The target was a CheW-like domain-containing protein from unclassified Nitrospinota.

Target sequence: MNLIVFLLENARYSLDVKNVEEIIPLPYITPLANLPSFIRGIINLRGAAVPVVDLRKRIGLKSKSDELNDTVIIVNFHDTITGLIVDRVLYVIDVYEDQFIPPPEMLNGIDVKYMYAAVQVDKQLTVVLNLDNILTLKEREELLGLDVCHADIG

Starting minibinder sequence: SREEERRREIMRELREALREYFEWLRREFDSPKVDEVEREFARILEGGETLEIYHVRLALLLKKYGLDSKEALKRLNEMFFKLIRKEEEEQ

Backbone model:
Amino acid sequence: MNLIVFLLENARYSLDVKNVEEIIPLPYITPLANLPSFIRGIINLRGAAVPVVDLRKRIGLKSKSDELNDTVIIVNFHDTITGLIVDRVLYVIDVYEDQFIPPPEMLNGIDVKYMYAAVQVDKQLTVVLNLDNILTLKEREELLGLDVCHADIG
Amino acid sequence: SREEERRREIMRELREALREYFEWLRREFDSPKVDEVEREFARILEGGETLEIYHVRLALLLKKYGLDSKEALKRLNEMFFKLIRKEEEEQ
């Protein structure tokens, strides 16, 4: 399994690379009304409207860090293209699932449902996020409806 | 300016390592897709990104073209980790 490793609030998190399409610098985000706070709005990715998730807000981090080196990880998960805003990407690492350990019960107050596993890389603990709980089926369906609506308006 | 000279040295080493890496990749896959990845990544290198960003972008580019075998990613990771460590040691 290959993991893309990134920072949120000075802690290391990761996602399976199989779901990652590309990374881009954080572009201008067009805000949308009447969405959960963790949905920042939409971005223009080569002419397509792509919704973006503030991953810190999604998993319950409350830090006020305002560093502007944010990166968007473009994921394709169950045929839904979504951007995930992270503080900084670090690298890709190959790990075996037998290296996975249970995620820590207490990590900055984050609900364990967002964690699939943990793995130790280079003497640092990296949390593998559970993308199914980051982008639920209902949320993906709602985001798909937004994409269709904006395409018809143009 | 020592930082600028160091950056130039690191980038020269990266380009040399990439040449060797793509030569190995061409032998391993024997596919014109390797040349496509090399050309596309050469344009990415013009962007002035960090070594970490280059590492991730090349890994994703290999995935895009179906060249992301276990050995291809292992060699990629070893190349970038060596250079990242070298850059950190000189600070």

All structures and effects on binding described here were computed, and none was checked by experiment.

The first step changed the binder's glutamate 52 to proline, at a position in helix 3 that rested against the target's Leu90. Compared with the starting design, the proline variant showed a predicted loss of affinity and was dropped. Pro52 still met Leu90, and the binder's His55 and Phe81 picked up contacts, but its Val56 lost touch with the target's Tyr91. Proline restricts the backbone and may have shifted how the helix sat.

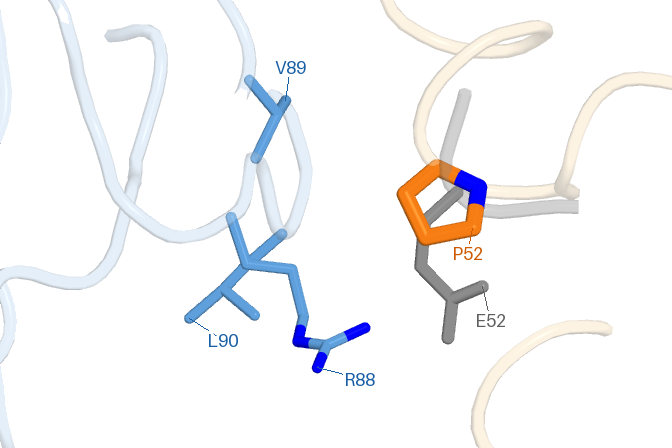
Glutamate 52 to proline, with the old side chain in gray, the new one in orange, and the target's Arg88, Val89 and Leu90 in blue. Each close-up shows one of several predicted models, with close polar atoms joined by dashes; only those that persist from model to model count as bonds in the text.

Step 2 combined arginine 57 to glutamine with phenylalanine 81 to leucine. Arg57, in helix 3, lay against the target's Ile23 and hydrogen-bonded to its backbone, while Phe81, in helix 4, covered the target's Tyr91 and Ile93. These replacements severely undermined the predicted interaction and were discarded. The binder could no longer be placed reliably. Shortening side chains on both helices may have removed too much support, though neither replacement could be blamed individually.

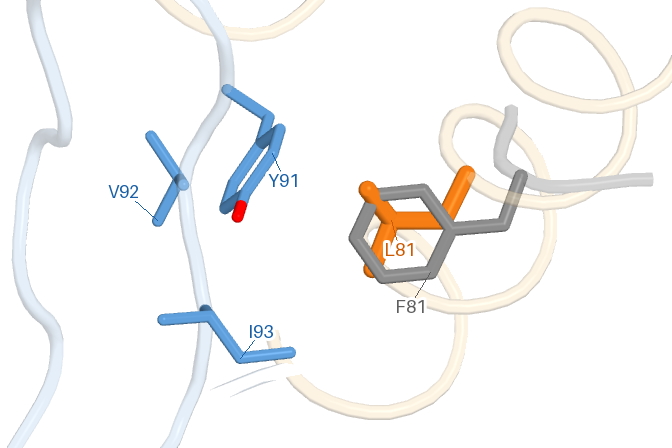
Phenylalanine 81 to leucine, beside the target's Tyr91, Val92 and Ile93.

Step 3 changed arginine 57 to asparagine and leucine 60 to alanine. Arg57 held the target's Ile23, and Leu60, a turn further along, sat on the target's Val20 and Glu22. Predicted affinity was greatly reduced, and the starting design remained the current lead. No dependable binding arrangement emerged, possibly because the shorter side chains could not reach this stretch of the target.

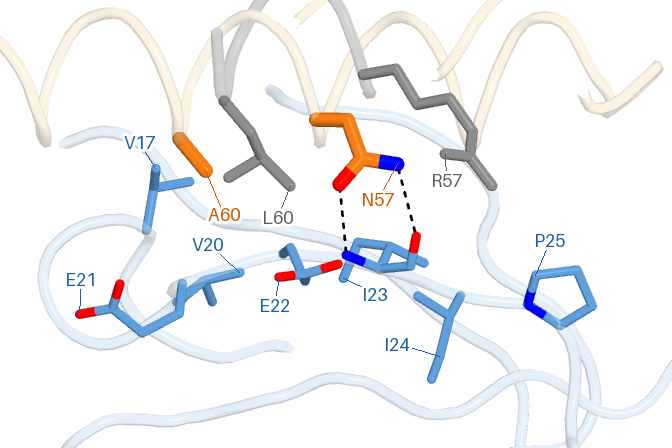
Arginine 57 to asparagine and leucine 60 to alanine, with the target's Val17 and Val20 through Pro25.

Step 4 changed lysine 70 to serine in helix 4, where the lysine leaned on the target's Tyr96 and hydrogen-bonded to it. Relative to the current lead, the variant showed essentially no change in predicted affinity and was not kept. Ser70 hydrogen-bonded to the target's Asp94 instead, so one polar contact probably made up for another.

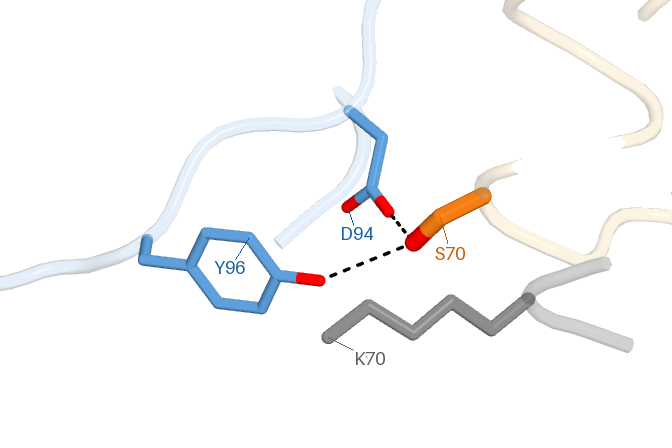
Lysine 70 to serine, near the target's Asp94 and Tyr96.

Step 5 changed leucine 73 to isoleucine, at a helix 4 position in contact with the target's Asn2. The replacement reinforced the modeled interaction, and this variant became the current lead. Ile73 only grazed the target's Asn2 and Asp94, but the binder's Lys70 gained a salt bridge to Asp94. The benefit may have been indirect, with branching closer to the backbone settling the helix where those charges could pair.

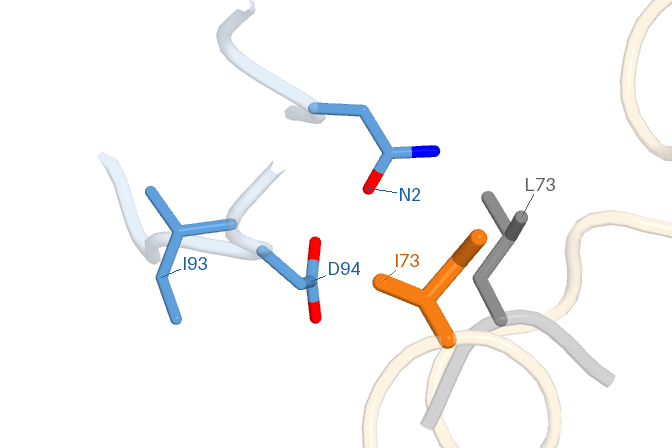
Leucine 73 to isoleucine, with the target's Asn2, Ile93 and Asp94.

Step 6 paired isoleucine 53 to threonine with lysine 74 to asparagine. Ile53, in helix 3, touched the target's Ile23, whereas Lys74, in helix 4, had no lasting partner on the target. Predicted affinity improved, and both replacements were carried forward. Thr53 lightly brushed the target's Ile23 and Val89, and Asn74 just reached the target's Asp94. These faint contacts did not explain the gain or show which replacement supplied it.

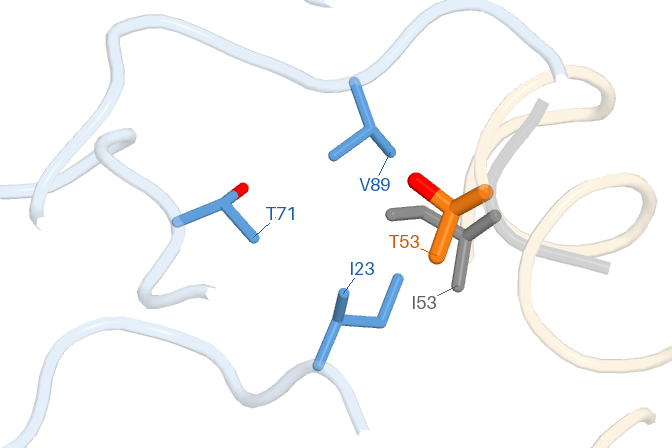
Isoleucine 53 to threonine, with the target's Ile23, Thr71 and Val89.

Step 7 changed glutamate 52 to glutamine and phenylalanine 81 to aspartate. The old side chains rested on the target's Leu90 and Tyr91, respectively. Compared with the current lead, this binder showed a large predicted loss of affinity and was set aside. Its position on the target became uncertain. Putting a carboxylate against a largely nonpolar patch was a plausible cause, although the lost charge at position 52 could also have mattered.

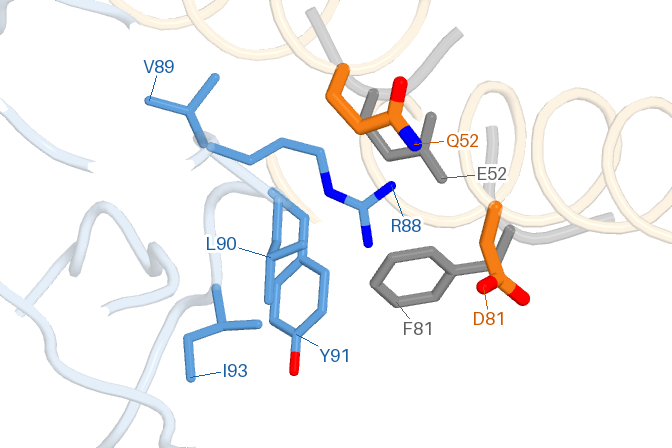
Glutamate 52 to glutamine and phenylalanine 81 to aspartate, with the target's Arg88 through Tyr91 and Ile93.

Step 8 changed asparagine 77 to tyrosine in helix 4, where the asparagine hydrogen-bonded to the backbone of the target's Val92. The replacement strongly reinforced the predicted interaction and joined the current lead. Tyr77 lay against the target's Tyr91 and Ile93 and hydrogen-bonded to its Asp122. Elsewhere, the binder's Glu52 formed a salt bridge with the target's Arg88, and the binder's His55 met Val92 and bonded to its backbone, while the binder's Phe81 left Tyr91. Tyrosine probably suited the site because its ring could cover nonpolar surface while its hydroxyl reached a carboxylate.

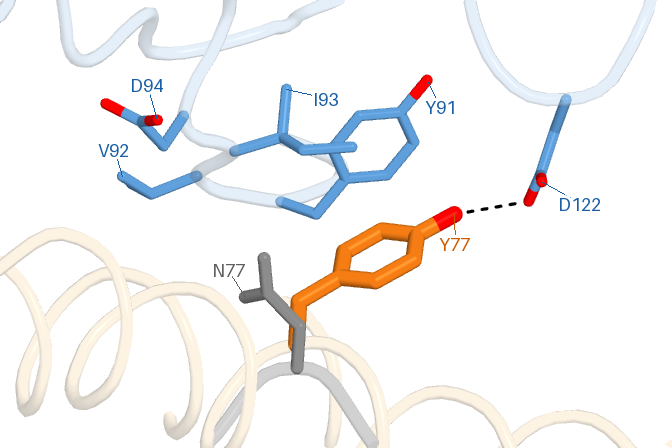
Asparagine 77 to tyrosine, with the target's Tyr91 through Asp94 and Asp122.

Step 9 changed phenylalanine 81 to tyrosine, at a position that by then only skimmed the target's Asp122. Predicted affinity was about the same, so phenylalanine stayed. Tyr81 made equally slight contact, and the salt bridge from the binder's Glu52 to the target's Arg88 disappeared. The added hydroxyl apparently found no useful partner.

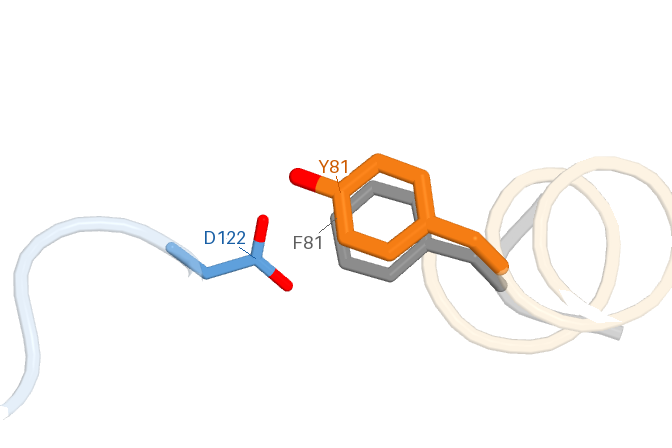
Phenylalanine 81 to tyrosine, near the target's Asp122.

Step 10 returned threonine 53 to isoleucine and changed aspartate 68 to asparagine. Thr53 had marginal contact with the target's Ile23 and Val89, as did Asp68, in a binder loop, with the target's Asn2. Against the current lead, the pair showed no clear change in predicted affinity and was not adopted. Ile53 settled against Ile23, Asn68 hydrogen-bonded to Asn2, and the binder's Asn74 bonded to the backbone of the target's Asp94. Why these additions brought no benefit was unclear.

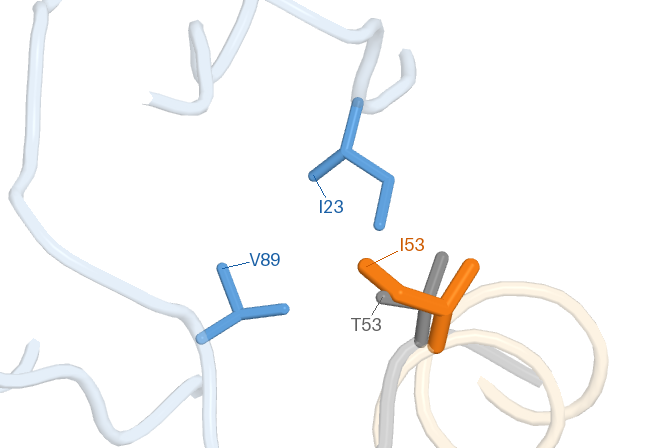
Threonine 53 to isoleucine, beside the target's Ile23 and Val89.

Step 11 changed asparagine 74 to arginine, where the asparagine just reached the target's Asp94. The modeled interaction was largely undisturbed, and asparagine was retained. Arg74 found no stable partner despite the nearby negative charge, which suggested that the position contributed little directly. The binder's Glu52 lost its salt bridge, and its Lys63 lost a hydrogen bond to the backbone of the target's Val17, without evident cost.

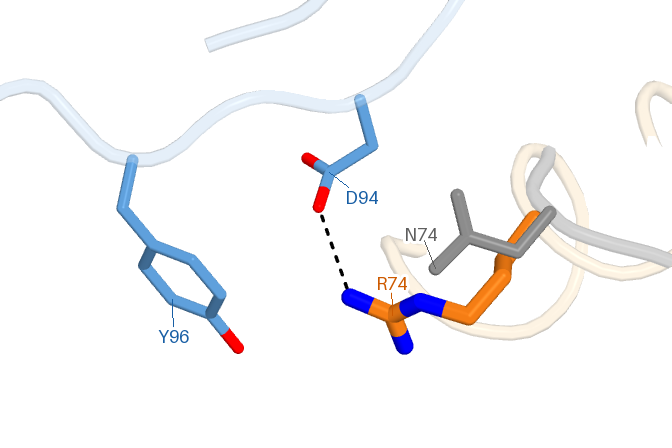
Asparagine 74 to arginine, with the target's Asp94 and Tyr96.

Step 12 changed aspartate 68 to glutamine, at the loop position that grazed the target's Asn2. Predicted affinity was effectively unchanged, and the current lead stood. Gln68 also only grazed Asn2. The binder's Asn74 gained a hydrogen bond to the backbone of the target's Asp94, while the binder's Ile73 slipped off Asn2, perhaps an even trade.

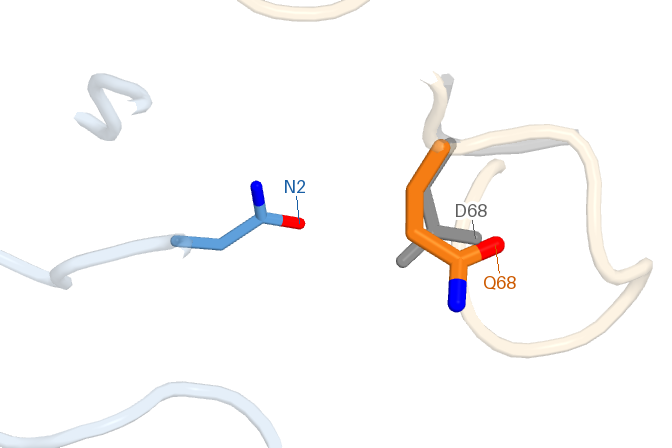
Aspartate 68 to glutamine, near the target's Asn2.

Step 13 changed aspartate 68 to glutamate, lengthening the acidic side chain beside the target's Asn2. The variant roughly matched the current lead in predicted affinity and was not taken forward. Contact with Asn2 stayed faint, and the binder's Glu52 lost its salt bridge. This loop position seemed too peripheral for length or charge to matter much.

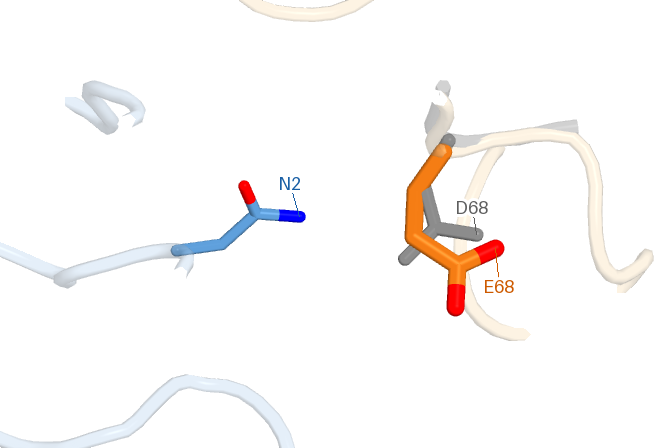
Aspartate 68 to glutamate, near the target's Asn2.

Step 14 combined leucine 60 to phenylalanine with tyrosine 77 to leucine. Leu60 sat on the target's Val20 and Glu22, while Tyr77 engaged the target's Tyr91, Ile93 and Asp122. Together the replacements badly undermined the predicted interaction, and both were rejected. No trustworthy model of the complex resulted. Leucine lacked the ring and hydroxyl used at position 77, and phenylalanine may have crowded position 60, but this step could not separate the effects.

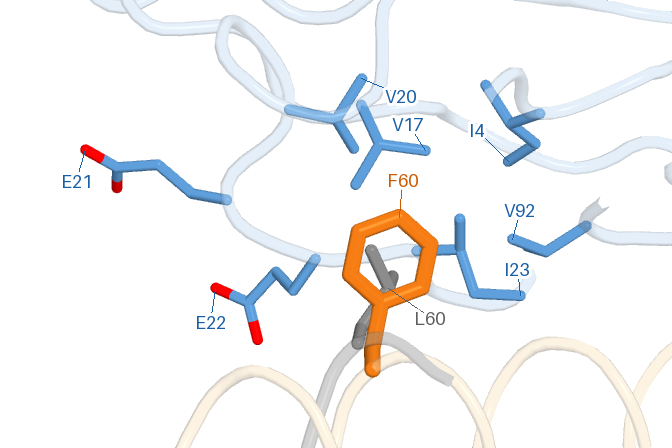
Leucine 60 to phenylalanine, with the target's Ile4, Val17, Val20 through Ile23 and Val92.

Step 15 changed arginine 57 to glycine and leucine 60 to serine, at the positions holding the target's Ile23, Val20 and Glu22. Predicted affinity fell sharply, and the current lead was kept. The binder had no well-defined placement. Loss of nonpolar contact was a likely cause, and glycine may also have loosened helix 3.

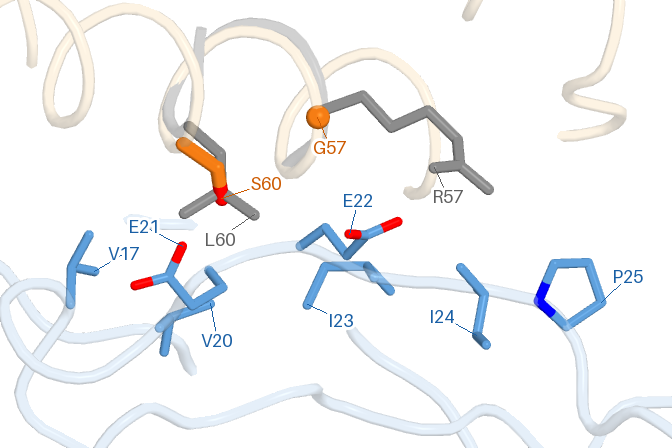
Arginine 57 to glycine and leucine 60 to serine, with the target's Val17 and Val20 through Pro25.

Step 16 repeated lysine 70 to serine, now with the lysine touching the target's Tyr96 and forming a salt bridge to its Asp94. Compared with the current lead, the variant showed no real change in predicted affinity, so lysine remained. Ser70 hydrogen-bonded to Asp94, and the binder's Asp68 to the target's Asn2, which may have offset the missing salt bridge.

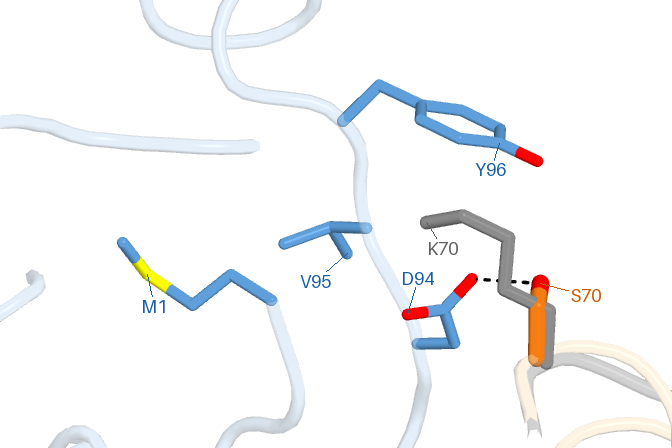
Lysine 70 to serine, with the target's Met1, Asp94, Val95 and Tyr96.

Step 17 changed only leucine 60 to phenylalanine, over the target's Val20 and Glu22. This replacement severely undermined the modeled interaction and was discarded. The ring kept contact with Val20 but left Glu22 for the target's Ile4 and Val17, and the binder's Lys63 lost its hydrogen bonds to the target backbone at Val17 and Lys18. The extra bulk probably disturbed the close fit those bonds required.

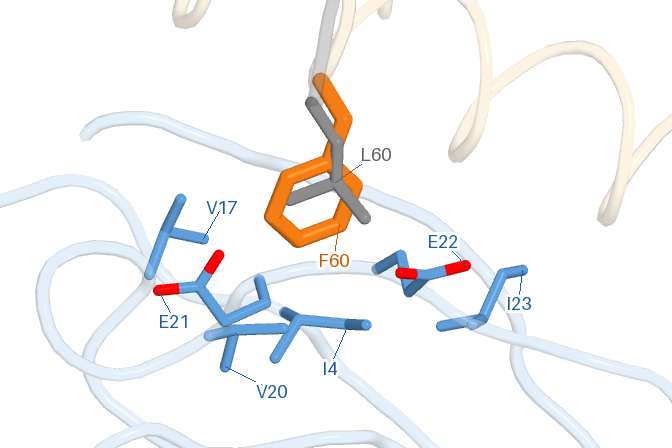
Leucine 60 to phenylalanine, with the target's Ile4, Val17 and Val20 through Ile23.

Step 18 paired lysine 70 to alanine with asparagine 74 to glycine. Lys70 engaged the target's Asp94 and Tyr96, while Asn74 only brushed Asp94. Predicted affinity was about unchanged, and neither replacement was kept. Ala70 scarcely reached Asp94, Gly74 had no steady partner, and the binder's Glu52 lost its salt bridge. New hydrogen bonding between the binder's Asp68 and the target's Asn2 may have compensated.

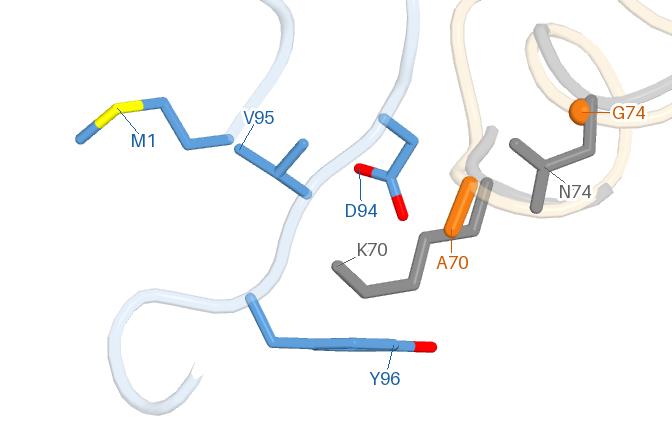
Lysine 70 to alanine and asparagine 74 to glycine, with the target's Met1 and Asp94 through Tyr96.

The best design overall came from step 8 and was predicted to bind far better than the start. It carried isoleucine 53 to threonine, leucine 73 to isoleucine, lysine 74 to asparagine and asparagine 77 to tyrosine.

Final sequence: SREEERRREIMRELREALREYFEWLRREFDSPKVDEVEREFARILEGGETLETYHVRLALLLKKYGLDSKEAINRLYEMFFKLIRKEEEEQ

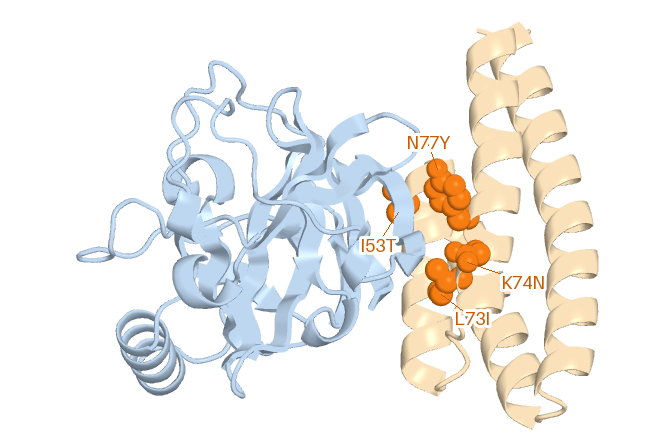
The whole final complex, with the target in pale blue, the binder in pale orange, and side chains that differ from the start as orange spheres.

The predictions favored a binder that covered the target's nonpolar strand residues and hydrogen-bonded to nearby backbone. On helix 3, Val56 lay among the target's Ile4, Ile23, Val89, Tyr91 and Val92, with the binder's His55 and Ala59 also on Val92, and its Lys63 bonded to the target backbone at Val17, Lys18 and Val20; these binder positions were never varied. Leucine was favored over a bulkier ring at position 60, and the long Arg57 appeared worth keeping, though it was never replaced alone. On helix 4, the predictions favored isoleucine at 73 and, above all, tyrosine at 77, spanning the target's Tyr91, Ile93 and Asp122.

Binder positions 68, 70 and 74 tolerated varied side chains, and the salt bridges to the target's Arg88 and Asp94 seemed dispensable. The predictions disfavored proline at 52, phenylalanine at 60, shrinking 57 and 60 together, and the paired replacements that removed an aromatic ring from 77 or 81.